Engineer: The target is the molybdenum cofactor biosynthesis protein MoaD from Methanotrichaceae: MIIRLKAFARFRDLLGGEMVVELPEGSTVFELLKRLASRSTDLSDQIFDASGKVKDDVNVMVKGRHFESLEGSETVLTDGDEVALFPVVVGG

The starting design is an 85-residue minibinder: SREDRLNRVIVALFPQIHAVWGRVKHFPSDRRVRRAFRKATQAFAKLIRATSTDDDRLFERRERQTVRAIRRAQRVVARAERAAQ

Backbone model:
Amino acid sequence: MIIRLKAFARFRDLLGGEMVVELPEGSTVFELLKRLASRSTDLSDQIFDASGKVKDDVNVMVKGRHFESLEGSETVLTDGDEVALFPVVVGG
Amino acid sequence: SREDRLNRVIVALFPQIHAVWGRVKHFPSDRRVRRAFRKATQAFAKLIRATSTDDDRLFERRERQTVRAIRRAQRVVARAERAAQ
């Protein structure tokens, strides 16, 4: 399946803003984030903590909602989903 | 550049939505609070989508709609917070 990713702030600097990600059918937000993290150590460090958990300052908008209002990182993605990736902004 | 300017607008609005979510999550059964927040995130999603177009009028309209929806969600959650005291 195909996911349309938009990255913002420091994630935009690392990923180039917009990209398409291929994932197996039934993949979750967690699996998307693991795919992104595999691109570099810098991305891995910005997405996951030392225990392998998604950092609290990583925010995902998918299906028109913040992922924590869904199933969090276990939210199942659908082919053609638009996903926006944000860090928590300083001061926010 | 134009893309940098549009990105800055999106990045400036996201903390406001995130702050509203931090308050909304304490009212999971409140239909008015859930609806107001959903409208704000839906408006924001449309604004994000508008960054992929060459239509600045559409982007500006979506920005205004997002700002209004955030303000409404702030008022709705504040009312729920006062009622909960």

Where do they meet?

Analyst: The binder's first two helices cover target strands bearing Phe8, Met61 and Phe86. Around these hydrophobic residues lie the target's Lys6, Arg12, Glu18 and Glu82, and a loop carrying Gly64, Arg65 and His66. All structures and binding effects here are computed, not measured.

Engineer: Assess whether mutating the binder's Phe44 to Tyr, Ile48 to Leu and Arg49 to Lys damages binding.

Analyst: It does; predicted binding suffers. In the starting design, our current lead, these residues meet the target's Met61 and Phe86, Lys6 and Phe8, and Glu82, respectively. The candidate has no reliable placement, so even conservative changes may upset this stretch.

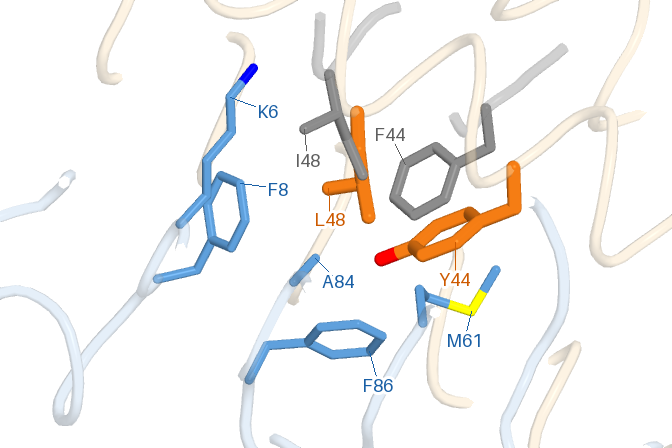
Ile48 to Leu and Phe44 to Tyr near target Phe8, Met61 and Phe86, with old side chains gray, new ones orange and target residues blue. Each close-up shows one of several predicted models, with close polar atoms joined by dashes; a bond that most other predictions lack is treated as absent in the text.

Engineer: Should I expect Trp21 to Asn with Gln42 to His to leave binding intact, or change it?

Analyst: Leave it intact, by prediction. Trp21 rests against the target's Glu68 and Ser69, whereas Asn only grazes Ser69. Position 42 brushes target Gly64 either way. The large ring seems dispensable here, and the lead stays.

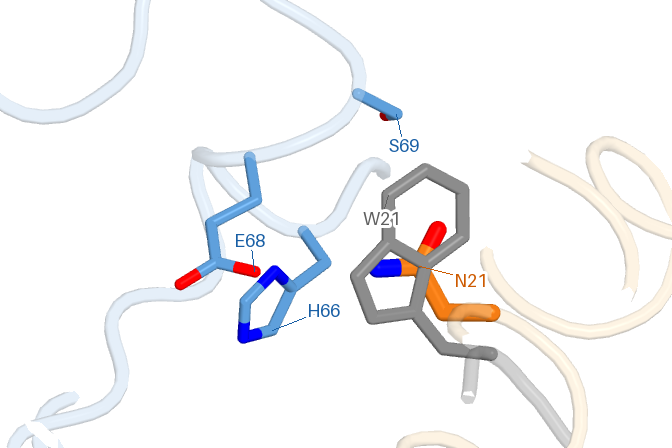
Trp21 to Asn beside target His66, Glu68 and Ser69.

Engineer: Label Glu3 to Gly, Asn7 to Gln and Ile48 to Ala, together, as gain, loss or neutral.

Analyst: A predicted loss, with no dependable pose. Glu3 skims target Arg12, and Asn7 leans on it. Alanine would cover less of target Phe8 than Ile48 does, and glycine can loosen a helix, but neither effect is isolated.

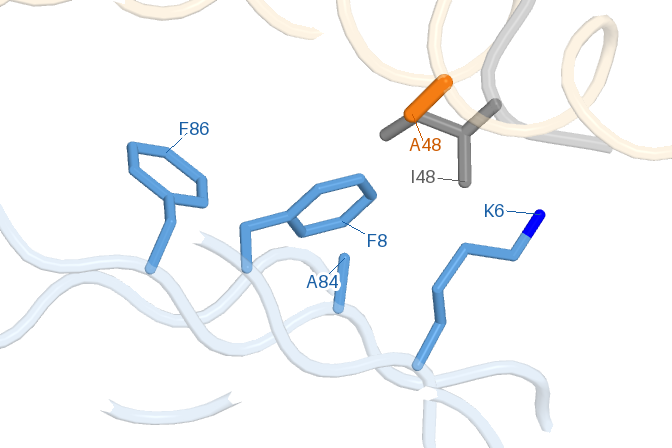
Ile48 to Ala near target Lys6, Phe8 and Phe86.

Engineer: Assess whether Thr51 to Met alone harms binding.

Analyst: It does; modelled binding suffers and the placement becomes uncertain. Thr51 hydrogen-bonds to target Lys6. Methionine is longer and lacks the hydroxyl, which suggests a small polar side chain suits this spot.

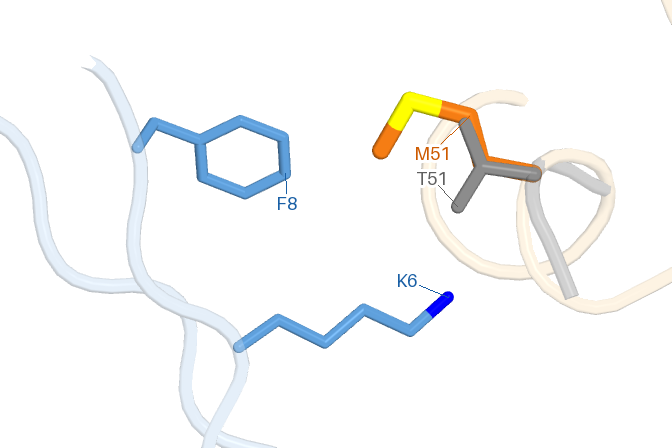
Thr51 to Met, overlaid on the lead's pose, near target Lys6 and Phe8.

Engineer: Should I expect Asp4 to His with Ile48 to Leu to change binding?

Analyst: Yes, for the worse, and the prediction settles on no clear pose. Mostly neutral histidine would give up Asp4's salt bridge to target Arg12, while leucine moves the side chain's branch point beside target Phe8. Either could matter.

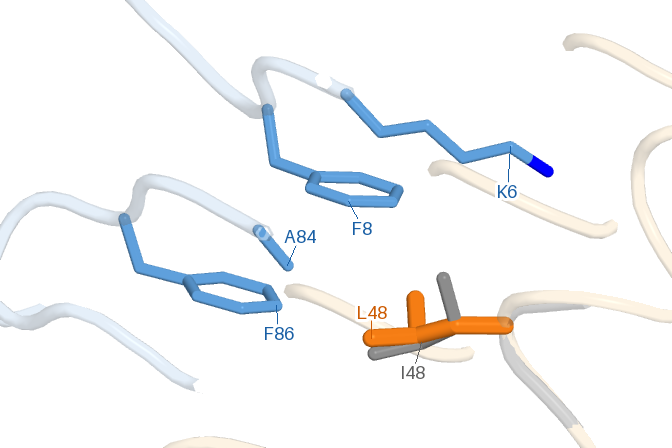
Ile48 to Leu, overlaid on the lead's pose, near target Lys6, Phe8 and Phe86.

Engineer: Label the candidate with Glu3 to Asp, Phe14 to Leu and Phe44 to Trp.

Analyst: A computed loss, without a trustworthy pose. Phe14 lies against the target's Asn59, His66 and Phe86. Leucine may underfill that space, and tryptophan may crowd target Met61. Position 3 has little contact to lose.

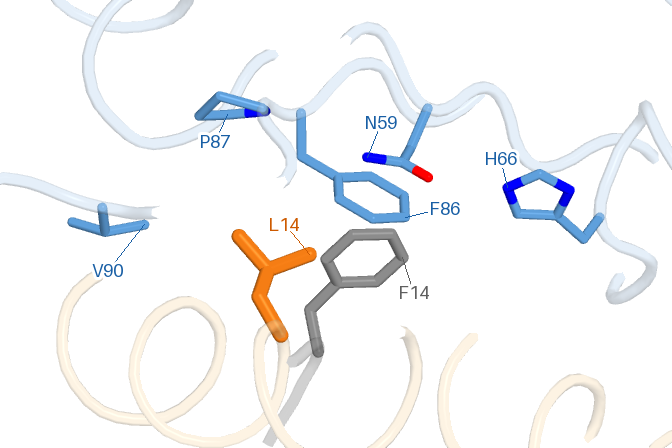
Phe14 to Leu near target Asn59, His66 and Phe86.

Engineer: Assess whether Ile10 to Asp, Gln42 to Asn and Thr51 to Asp damage binding.

Analyst: They do; predicted binding suffers and the docking is unresolved. Ile10 sits against the target's Phe8 and Phe86, where burying a charge should be costly. However, Thr51's hydroxyl also goes, and peripheral Gln42 shortens, so the cause remains open.

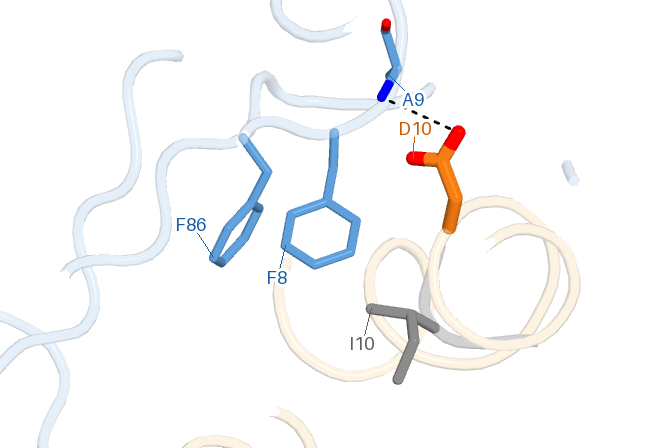
Ile10 to Asp near target Phe8, Ala9 and Phe86.

Engineer: Would Asn7 to Lys, Phe14 to Thr and Ser52 to Arg leave binding intact?

Analyst: No, it is expected to worsen, with no firm pose. Lysine would put positive charge near target Arg12. Arginine would do likewise near target Lys6, replacing Ser52's hydrogen bonds to Lys6 and Glu18. Threonine also removes Phe14's ring.

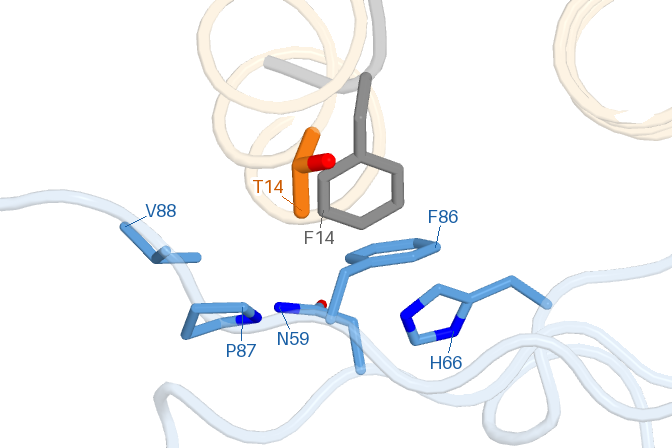
Phe14 to Thr near target Asn59, His66 and Phe86.

Engineer: Label Phe14 to Thr, Trp21 to Ile and Phe44 to Ala, together.

Analyst: A loss in the prediction, which cannot place the binder securely. All replace aromatic rings with smaller groups, plausibly leaving gaps over the target's Met61 and Phe86. Position 21 is less suspect, having already tolerated Asn.

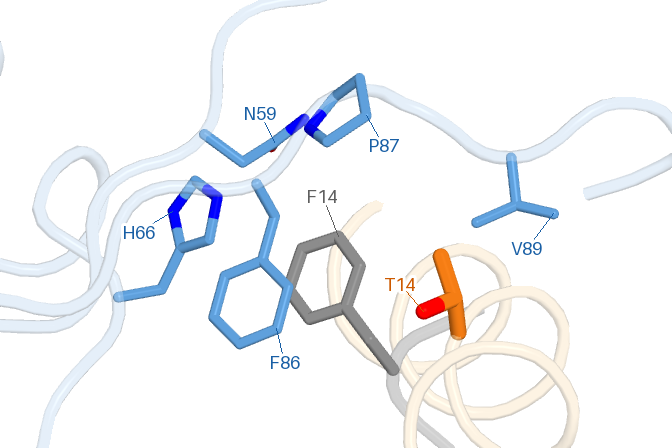
Phe14 to Thr, overlaid on the lead's pose, near target Asn59, His66 and Phe86.

Engineer: Assess whether Asn7 to Gln, Thr51 to Trp and Ser52 to Gln harm binding.

Analyst: They do; computed binding suffers and the pose is doubtful. Asn7 lengthens beside target Arg12, and both small hydroxyl residues that bond to target Lys6 grow. That fits the Thr51 to Met result without singling out a cause.

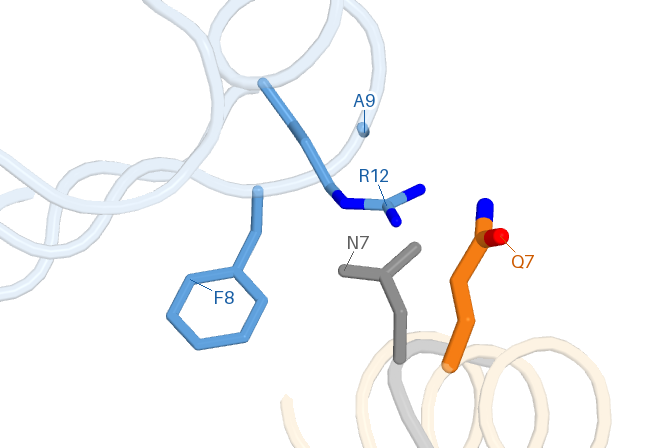
Asn7 to Gln, overlaid on the lead's pose, near target Phe8, Ala9 and Arg12.

Engineer: Should I expect Phe14 to Glu with Ile48 to Gln to change binding?

Analyst: Yes, for the worse, with no convincing modelled pose. Hydrophobic side chains facing the target's Phe86 and Phe8 become polar, and would probably shed water without finding compensating partners.

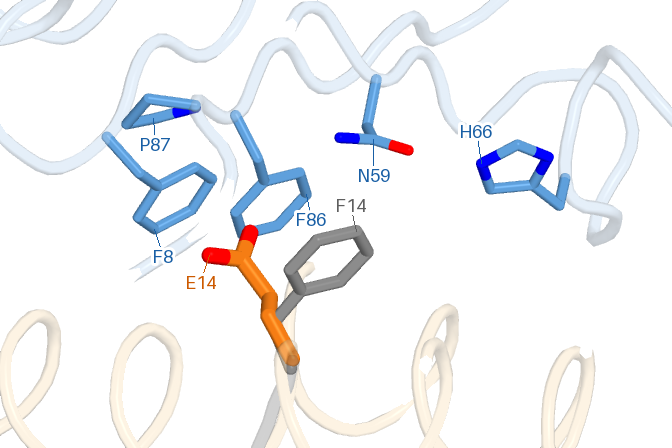
Phe14 to Glu, overlaid on the lead's pose, near target Asn59, His66 and Phe86.

Engineer: Label Phe44 to Leu alone.

Analyst: A large predicted gain, and it becomes the lead. Phe44 touches the target's Met61 and Phe86; leucine keeps only Met61. Elsewhere, binder Phe14 trades target Asn59 and His66 for Phe8, Phe37 reaches target His66, Asn7 leaves target Arg12, and Gln42 forms a backbone hydrogen bond with target Gly64. A smaller side chain that is still hydrophobic may let the helices seat better.

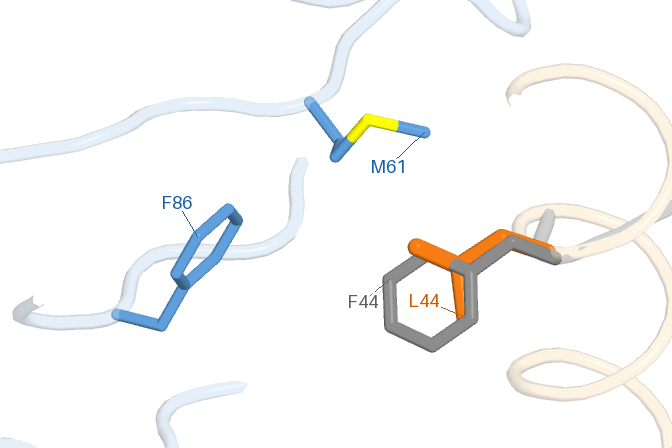
Phe44 to Leu beside target Met61 and Phe86.

Engineer: Assess whether Asn7 to Asp damages this lead's binding.

Analyst: It does; predicted binding suffers. Asn7 now lies against target Phe8, whereas Asp hydrogen-bonds to the backbone of target Ala9. Binder Val11 also loses Phe8, though Ala45 and Ile48 reach the target's Gly64 and Ala84. The new contacts may not repay those lost.

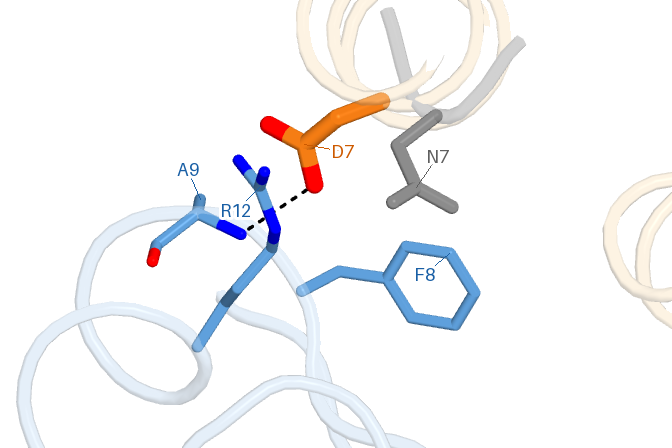
Asn7 to Asp near target Phe8, Ala9 and Arg12.

Engineer: Should I expect Asn7 to Asp, Gly22 to Gln and Thr41 to Glu together to change binding?

Analyst: Yes, for the better by prediction, and all carry forward. Thr41 touches the target's Met61 and Arg65 and bonds to Gly64's backbone. Glu instead forms a salt bridge with Arg65 and hydrogen bonds to Ser69 and His66's backbone. Binder Asp7 engages target Ala9 and Arg12, while position 22 has no lasting contact. Since Asp7 alone hurts, the gain presumably needs one or both companions.

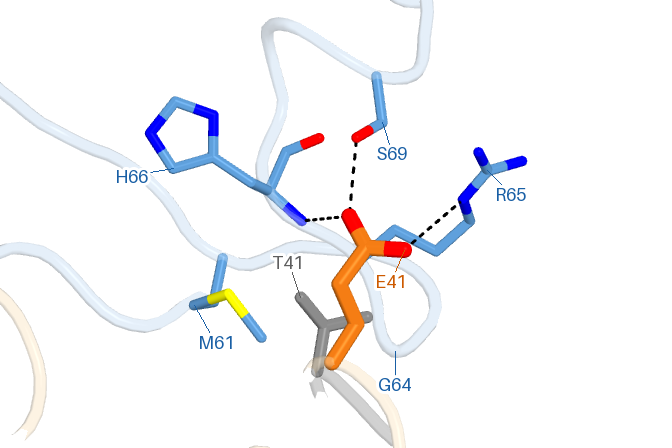
Thr41 to Glu near target Gly64, Arg65, His66 and Ser69.

Engineer: Label Asp4 to Trp, Phe14 to Tyr and Leu44 to Ser, together.

Analyst: A large predicted loss, leaving the pose undetermined. Tryptophan cannot keep the salt bridge to target Arg12, and serine offers target Met61 little hydrophobic surface. Tyrosine adds a hydroxyl where Phe14 now nestles among the target's Asn59, Met61, His66, Phe86 and Val88. Their effects cannot be separated.

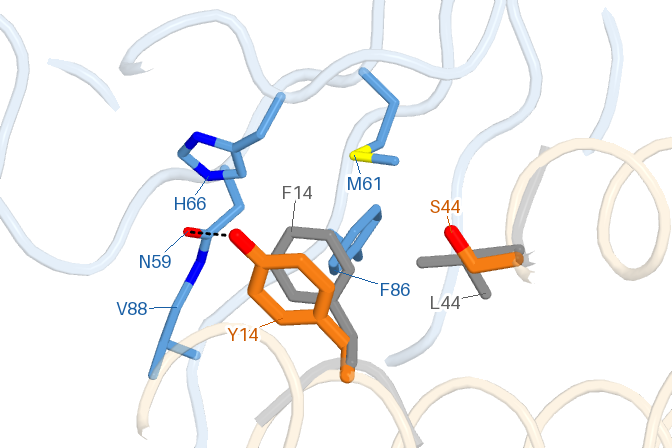
Phe14 to Tyr and Leu44 to Ser near target Met61, His66 and Phe86.

Engineer: Assess whether Asp7 to Val with Val11 to Ile harms binding.

Analyst: It does; modelled binding suffers badly. Val7 touches target Phe8 but gives up Asp's backbone bond to Ala9 and its contact with Arg12, which binder Glu3 now meets. Ile11 loses Val11's hold on target Ala9. Added hydrophobic bulk apparently cannot replace the earlier fit.

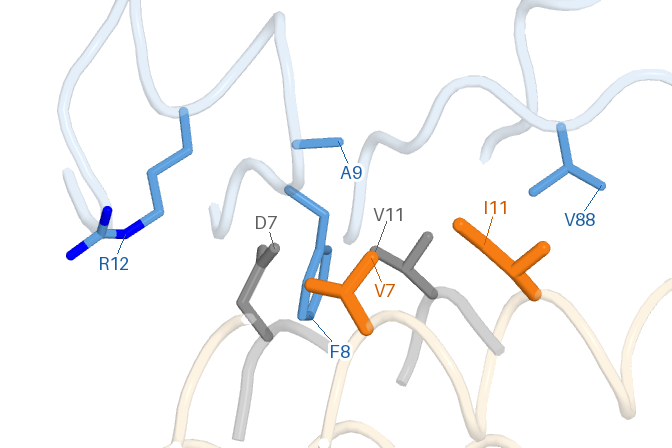
Asp7 to Val and Val11 to Ile near target Phe8, Ala9 and Arg12.

Engineer: Should I expect Glu41 to Tyr to leave binding intact?

Analyst: No, predicted binding becomes far worse. The ring lies against the target's Met61, Arg65 and His66, but glutamate's salt bridge and hydrogen bonds vanish. This lone mutation suggests that the loop rewards charge and hydrogen bonding over bulk.

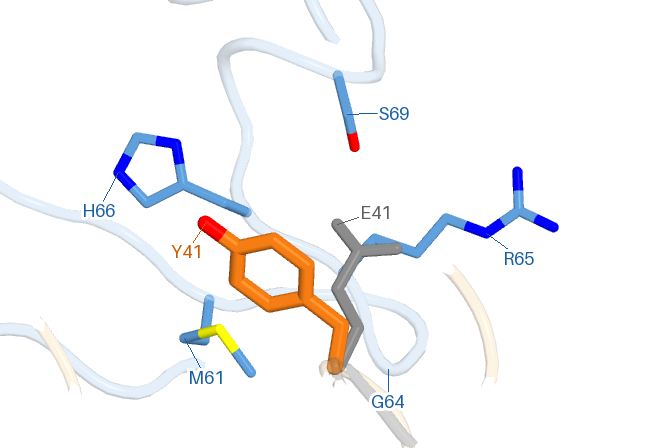
Glu41 to Tyr near target Met61, Arg65, His66 and Ser69.

Engineer: Label Pro15 to Ala with Gln74 to Arg.

Analyst: A large computed gain, and both carry forward. Pro15 just brushes target Val88; Ala15 makes no lasting contact, nor does either residue at 74, on the third helix. Binder Val11 regains target Phe8 and Trp21 hydrogen-bonds to target Glu68, while Ile48 leaves target Met61 and Ala84. Removing proline may steady the first helix, but the contacts don't clearly explain the gain.

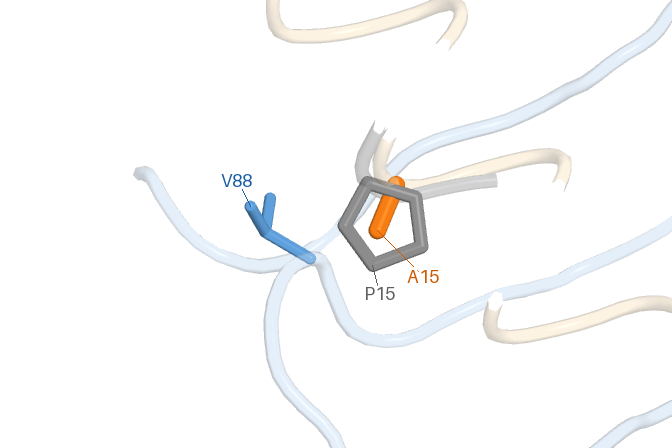
Pro15 to Ala near target Val88.

Engineer: Which design is best overall?

Analyst: This one, with a confidently modelled interface and far better predicted binding than the start: SREDRLDRVIVALFAQIHAVWQRVKHFPSDRRVRRAFRKAEQALAKLIRATSTDDDRLFERRERQTVRAIRRARRVVARAERAAQ

It carries Asn7 to Asp, Pro15 to Ala, Gly22 to Gln, Thr41 to Glu, Phe44 to Leu and Gln74 to Arg.

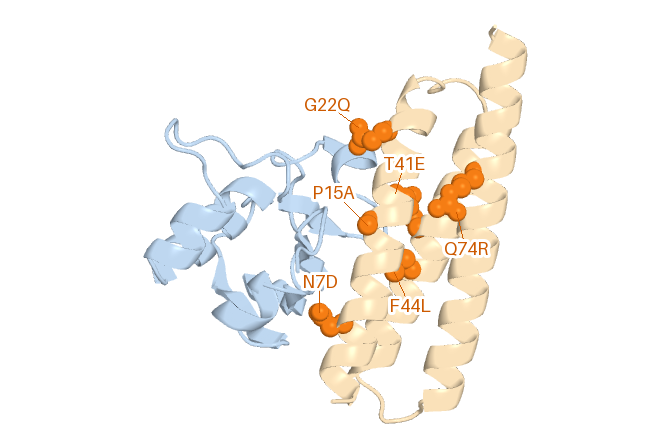
The final complex, with the target pale blue, the binder pale orange and the mutated side chains as orange spheres.

Engineer: What does this target want from a binder?

Analyst: The predictions favor a well-fitted hydrophobic center: binder Ile10, Val11, Phe14 and Ile48 over the target's Phe8 and Phe86, and leucine rather than phenylalanine at 44 against target Met61. Around it, they favor Glu41 facing target Arg65, and small hydroxyl residues at 51 and 52 for target Lys6. Acidic binder residues at 3, 4 and 7 pair with target Arg12, although Asp7 appears in a gain only alongside other mutations.

The clearest things to avoid are tyrosine at 41 and methionine at 51. Evidence from combined mutations also argues against polar or charged residues in the center, positive charges facing the target's Lys6 or Arg12, and proline within the first helix.